# Minibinder mutations against an Anaerolineae cupin type-2 domain-containing protein

Target sequence: MKESEVMIKTETVRVRIMSLEPRETADWHYHTEVTDDIFCLTGTIMVRMKEPDEAVELTPGKRCRIKPRRTHQLENPDEETATYLLIQGVGKYDFNVAGI

Starting binder: SAKEEAEESIENAKKLLRKLKEFPGITLLKALGIIAVYPEAAHPAKDKSPKAVEVRKEERKFLAEEAGEKNWDELMKKIN

The predicted pose of the binder on its target:
Amino acid sequence: MKESEVMIKTETVRVRIMSLEPRETADWHYHTEVTDDIFCLTGTIMVRMKEPDEAVELTPGKRCRIKPRRTHQLENPDEETATYLLIQGVGKYDFNVAGI
Amino acid sequence: SAKEEAEESIENAKKLLRKLKEFPGITLLKALGIIAVYPEAAHPAKDKSPKAVEVRKEERKFLAEEAGEKNWDELMKKIN
């Protein structure tokens, strides 16, 4: 997953435009403090989450909220670049790759 | 100050709105619903400090006016 633009950055909140290349599967990971709010802007994004196992398909205008410490993965299942808005807060950002 | 923080937050909401309008699959109502998440992320409702209360009040007033709604509660009915 690639950061296309940083819209807002404060000490505790980040708002970014992100992209996934065609057929890209991102790492399973979690954050210890921030909540992720994911909004699909173009294309399609599959969001997979653990404990419990859950999968949500996002098309433009659809959203998904992921609590701190919930392991998740984003995937672009299609042959076109997908873009999404990511709001992360409140708290300190970290990125913890999870063993699955 | 609360006034300065509210003004900064409203400027950020305007930046997000202009950006989201570039995406043809995103209607105005959906864009406003997306932007409404930013103030809650920045100043969560559980934060009862006087500064946070005032900032949220001004942010919500701006978003309701931008949507053409009477107040925040009416806007939330449409985006939830």

All structures and mutational effects described here are computational predictions, not measurements.

## Design 1: Leu16Met + Ala42Met

Binder Leu16, in helix 1, lies against target Met7, Ile8 and Val15, while Ala42, in helix 2, grazes target Val13 and Val90. With both mutated, the predicted interface becomes neither stronger nor weaker, and the starting binder remains the incumbent, or best design so far. Met16 keeps the same partners, as befits a similarly sized hydrophobe, and Met42 reaches target Thr10 and Val13.

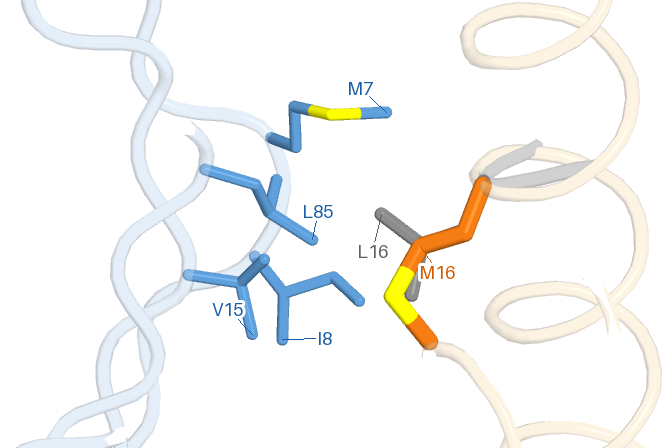
Leu16Met (old side chain gray, new orange) beside target Met7, Ile8, Val15 and Leu85 (blue). Each close-up shows one of several predicted models, with close polar atoms joined by dashes; some don't hold up in repeat predictions, and the text doesn't count them.

## Design 2: Asn12Ile

Asn12, in helix 1, rests on target Ile8. Isoleucine here is very harmful to predicted binding and is dropped. Ile12 still touches target Ile8, but binder Leu16 loses target Ile8 and Val15, suggesting that the branched side chain disturbs neighboring packing.

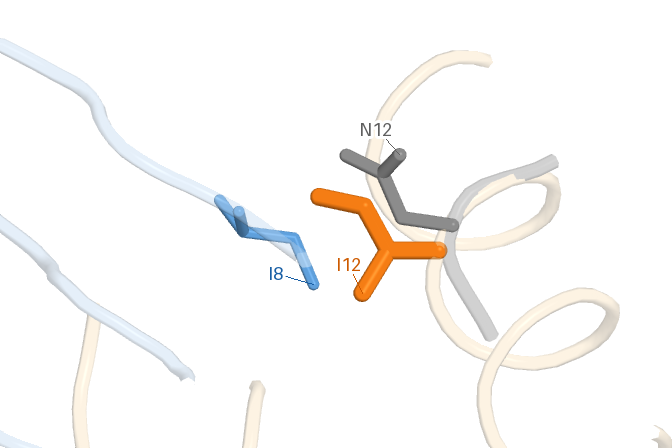
Asn12Ile beside target Ile8.

## Design 3: Lys30Asp + Gly68Lys

Lys30, in helix 2, brushes target Gly61; Gly68, in helix 3, has no persistent target contact. The predicted advantage goes to the variant, which becomes the incumbent. Asp30 settles against target Gly61, Lys68 makes no contact, and binder Glu40 gains a salt bridge to target Arg65. Reversing the charge may suit the basic target strand carrying Arg63 and Arg65, although neither mutation is tested alone.

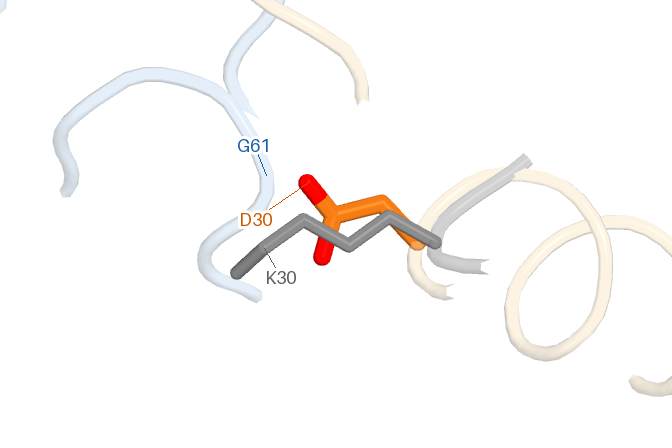
Lys30Asp beside target Gly61.

## Design 4: Phe23Val + Val37Glu

Loop residue Phe23 contacts target Ile17, Leu41 and Thr42, and Val37, in helix 2, contacts target Asp37, Phe39 and Ile87. These mutations are predicted to weaken the interface and are not kept. The binder shifts, bringing Val23 to target Phe39 and Gly61 and pulling binder Lys15 and Leu16 off target Met7. Glu37 pairs with target Arg65 but sits near target Asp37, so charge repulsion and lost hydrophobic packing may both contribute.

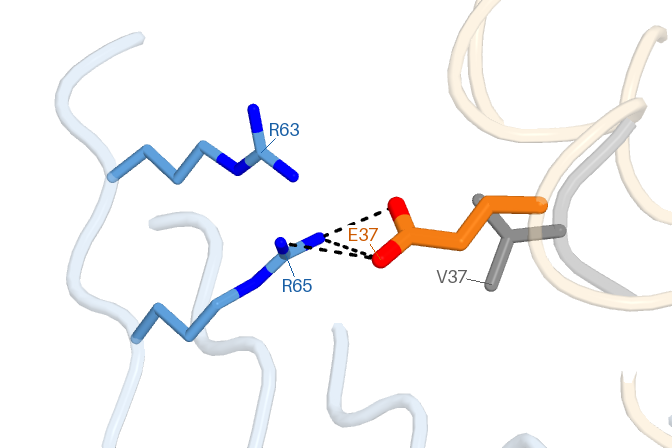
Val37Glu with target Arg63 and Arg65, the old binder superimposed on the new pose.

## Design 5: Glu66Leu

Glu66, in helix 3, makes no lasting contact with the target. Leucine proves beneficial for predicted binding, and this design takes over as incumbent. Leu66 is also outside the interface, so contacts do not explain the gain; an effect on the binder's own fold is possible.

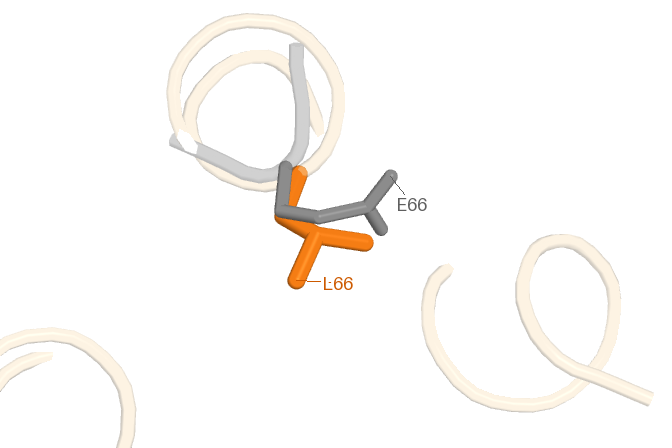
Glu66Leu, with no target residue close enough to show.

## Design 6: Leu29Asp + Gly33Asn

Leu29 and Gly33 lie in helix 2, neither steadily touching the target. The variant ties with the incumbent in predicted binding and is set aside. Binder Phe23 picks up target Ile17, but Asp29 and Asn33 find no partners, which probably explains why polar residues are tolerated here.

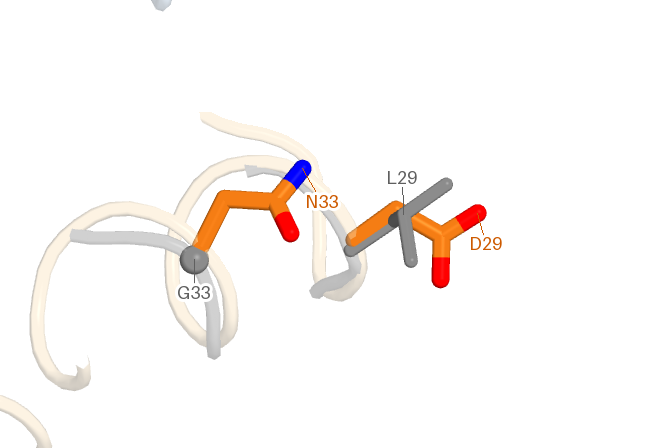
Leu29Asp + Gly33Asn, with no target residue nearby.

## Design 7: Pro39Phe + Lys46Glu

Binder Pro39, in helix 2, and Lys46, in the following loop, both lack stable target contacts. With these mutations the modelled interface becomes stronger, and both are carried forward. Neither new residue engages the target. Binder Ala41 gains target Val13, while Ile26 loses target Pro60 and Tyr38 loses target Val15. Removing a proline may let helix 2 sit more favorably.

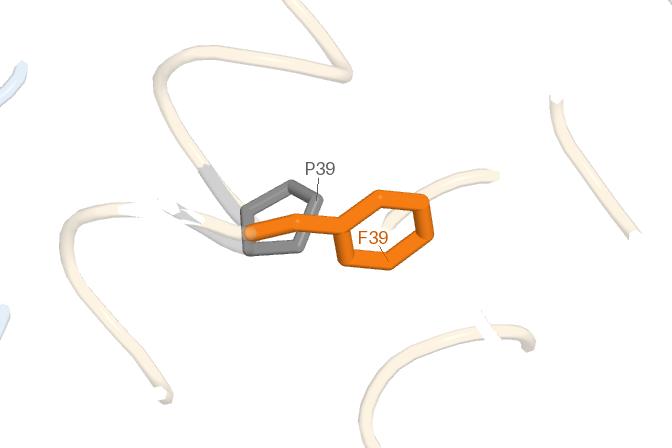
Binder Pro39Phe, with no target residue in range.

## Design 8: Glu46Lys

This reverts loop residue Glu46, which has no regular target partner. The change is inconsequential for predicted binding, so the incumbent keeps glutamate. Lys46 makes no contact either, and the tie points to Pro39Phe as the source of the preceding gain.

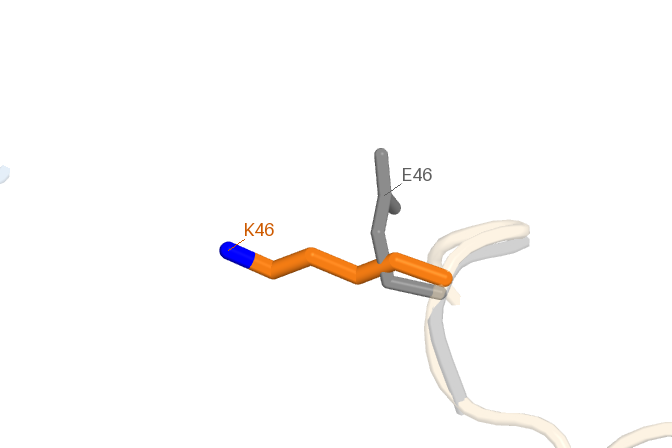
Glu46Lys, with no target residue nearby.

## Design 9: Ile26Leu + Val37Ile

Loop residue Ile26 leans on target Leu41, and binder Val37 covers target Asp37, Phe39 and Ile87. Predicted binding is level between variant and incumbent, and the incumbent stays. Both replacements preserve these contacts, suggesting that the sites accept closely related aliphatic side chains.

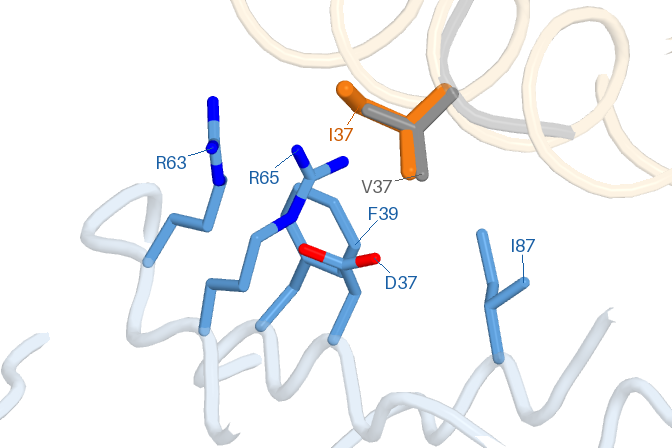
Val37Ile among target Asp37, Phe39, Arg63, Arg65 and Ile87.

## Design 10: Lys19Val + Ile34Phe

Lys19, in helix 1, forms a salt bridge with target Glu5 and lies along target Met7 and Ile17. Ile34, in helix 2, meets target Phe39 and Leu85. The mutated interface is predicted to be much weaker, and the pair is discarded. Val19 retains only target Met7, Phe34 adds target Gly61, and binder Leu16 loses target Val15. The missing salt bridge, crowding by the ring, or both could be responsible.

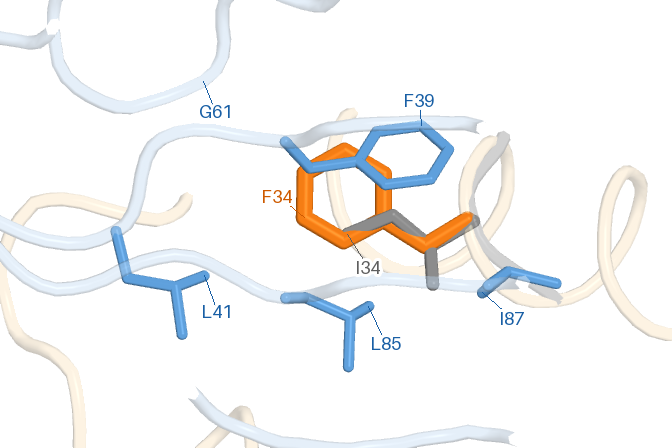
Ile34Phe among target Phe39, Leu41, Gly61, Leu85 and Ile87.

## Design 11: Gly25Leu + Ile26Val

In the loop before helix 2, Gly25 skims target Pro60 and Gly61, and Ile26 contacts target Leu41. The combination severely harms predicted binding and is not adopted. The binder takes a different pose, in which neither residue holds a target contact. The loop may need glycine's flexibility, the reach of isoleucine or leucine at position 26, or both.

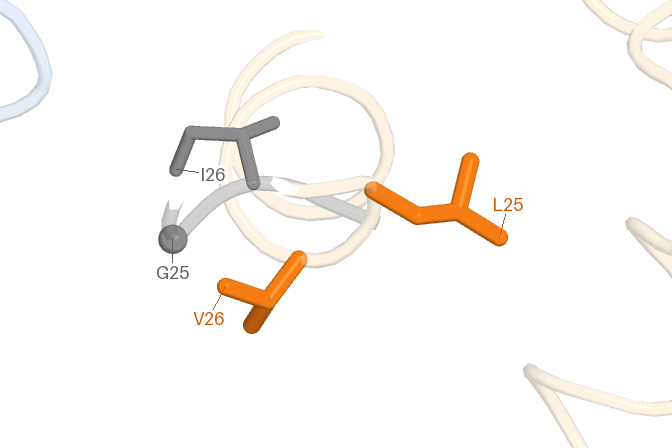
Gly25Leu + Ile26Val, the old binder superimposed on the new pose, with no target residue nearby.

## Design 12: Ile34Ala + Tyr38Phe

In helix 2, Ile34 touches target Phe39 and Leu85, and Tyr38 touches target Ile8 and Val13. The computed comparison is a draw, leaving the incumbent in place. Ala34 keeps only target Phe39, Phe38 adds target Val15, and binder Leu16 trades target Ile8 for Leu85. The tyrosine hydroxyl appears dispensable, and repacking may offset the smaller residue at position 34.

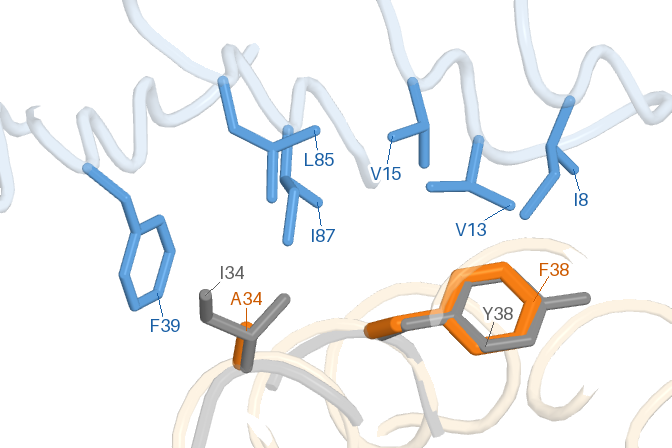
Ile34Ala + Tyr38Phe with target Ile8, Val13, Val15, Phe39, Leu85 and Ile87.

## Design 13: Glu40Tyr

Glu40, in helix 2, forms a salt bridge with target Arg65. With tyrosine, the predicted interface weakens, so glutamate stays. Tyr40 lies against the arginine without a charge pair, and its rigid ring may fit this site less well than a flexible polar side chain.

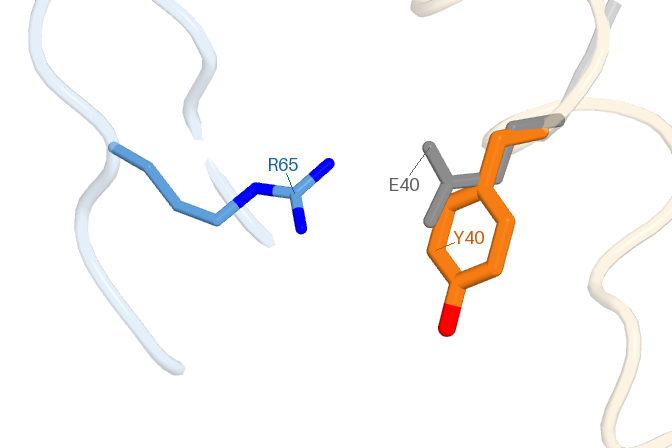
Glu40Tyr beside target Arg65.

## Design 14: Asp30Phe + Ala41Met

In helix 2, Asp30 contacts target Gly61 and Ala41 contacts target Val13. Enlarging both makes little difference to predicted binding, and the incumbent stands. Phe30 adds target Phe39 and Lys62, while Met41 adds target Thr35, Ile87, Gly89 and Val90. Both sites seem to have spare room, but filling it brings no net benefit, and position 30 apparently need not be acidic.

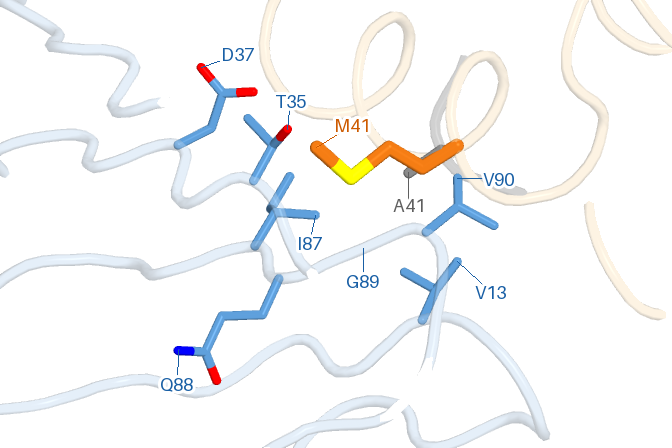
Ala41Met among target Val13, Thr35, Ile87, Gly89 and Val90.

## Design 15: Ile26Ala + Glu40Leu

Binder Ile26 sits on target Leu41, and binder Glu40 pairs with target Arg65. In predicted binding the incumbent wins by a wide margin and is retained. Neither replacement holds a target contact; binder Leu16 also loses target Val15, and Ala41 loses target Val13. Removing a hydrophobic and a polar anchor together probably loosens the interface, though their shares cannot be separated.

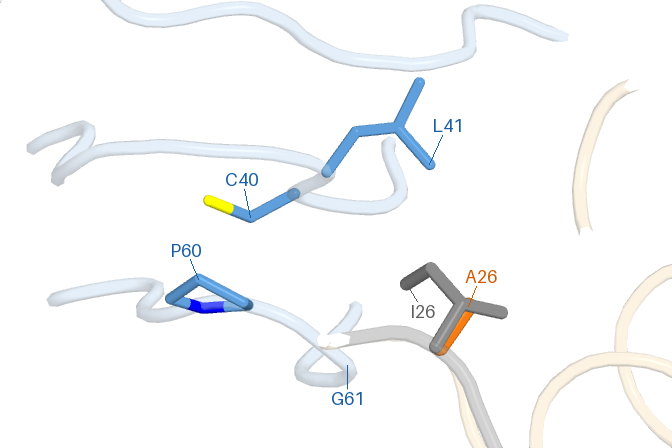
Ile26Ala near target Cys40, Leu41, Pro60 and Gly61.

## Design 16: Leu16Ala + Ile34Val

Binder Leu16 covers target Met7, Ile8 and Val15, and binder Ile34 covers target Phe39 and Leu85. Shortening both is predicted to weaken the interface, and neither change is kept. Val34 retains its partners, whereas Ala16 only grazes target Met7. Since even alanine is tolerated at position 34 in Design 12, lost packing at position 16 is the likelier cause.

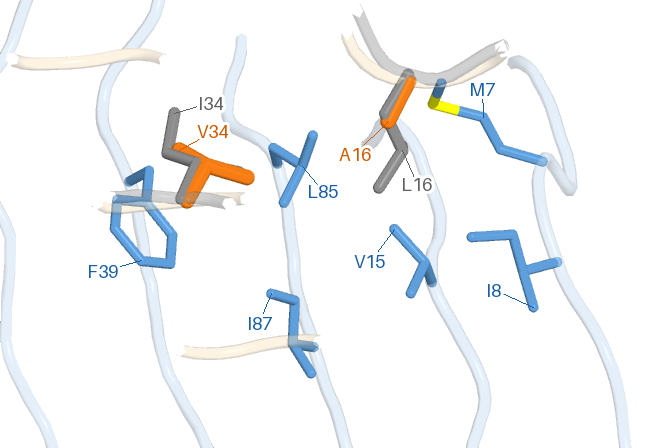
Leu16Ala + Ile34Val with target Met7, Ile8, Val15, Phe39, Leu85 and Ile87.

## Design 17: Glu40Pro

Glu40 links helix 2 to target Arg65 through its salt bridge. Proline is highly detrimental to predicted binding and is rejected. The binder docks differently, with Pro40 just brushing target Val90. Beyond removing the charge, proline probably distorts this interface helix.

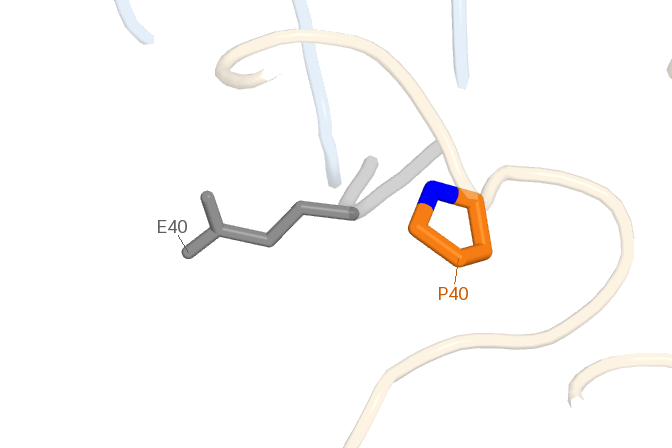
Glu40Pro, the old binder superimposed on the new pose, with no target residue nearby.

## Design 18: Phe23Tyr + Glu40Gln

Binder Phe23 rests on target Leu41 and Thr42, and binder Glu40 pairs with target Arg65. Neither variant nor incumbent has a predicted advantage, so the incumbent remains. Tyr23 keeps both partners, Gln40 only lightly touches target Arg65, and binder Tyr38 regains target Val15. The salt bridge thus appears dispensable when a similarly shaped polar residue replaces glutamate.

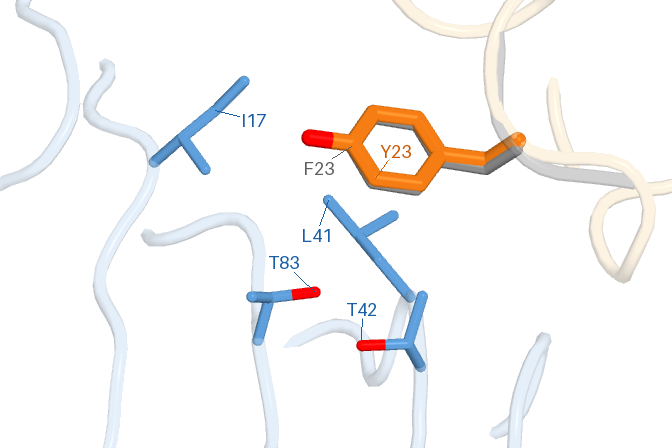
Phe23Tyr with target Ile17, Leu41, Thr42 and Thr83.

## Best design

Design 7 is best overall, carrying Lys30Asp + Pro39Phe + Lys46Glu + Glu66Leu + Gly68Lys. Its interface is confidently modelled, and its predicted binding is far better than the starting binder's, although Asp30 is the only mutated residue steadily touching the target.

Final binder: SAKEEAEESIENAKKLLRKLKEFPGITLLDALGIIAVYFEAAHPAEDKSPKAVEVRKEERKFLAELAKEKNWDELMKKIN

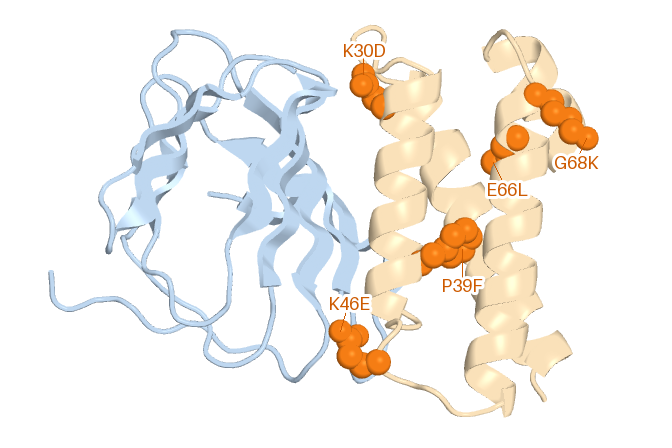
The final complex, with the target pale blue, the binder pale orange and side chains that differ from the start as orange spheres.

## What the target wants from a binder

The predictions favor hydrophobic coverage of the target's strands. Binder position 16 suits leucine or methionine against target Met7, Ile8 and Val15. Position 23 suits an aromatic ring on target Leu41 and Thr42, and position 26 isoleucine or leucine on target Leu41. Valine or isoleucine at 37 covers target Phe39 and Ile87, and tyrosine or phenylalanine at 38 covers target Ile8 and Val13. Position 34, over target Phe39 and Leu85, tolerates a small or medium aliphatic residue.

The favored polar residues are binder Asn12 on target Ile8, Lys15 hydrogen-bonded to the target Met7 backbone, Lys19 paired with target Glu5, and glutamate or glutamine at 40 near target Arg65. Outside the interface, the predictions prefer binder Leu66 and Phe39.

They disfavor isoleucine at binder position 12 and tyrosine or proline at 40. On the less certain evidence of paired mutations, they also argue against shortening positions 16, 19, 23 or 26, enlarging Gly25, placing a ring at 34, or putting an acid beside target Asp37. Extra contacts alone, as with larger residues at binder positions 30, 41 and 42, bring no predicted gain.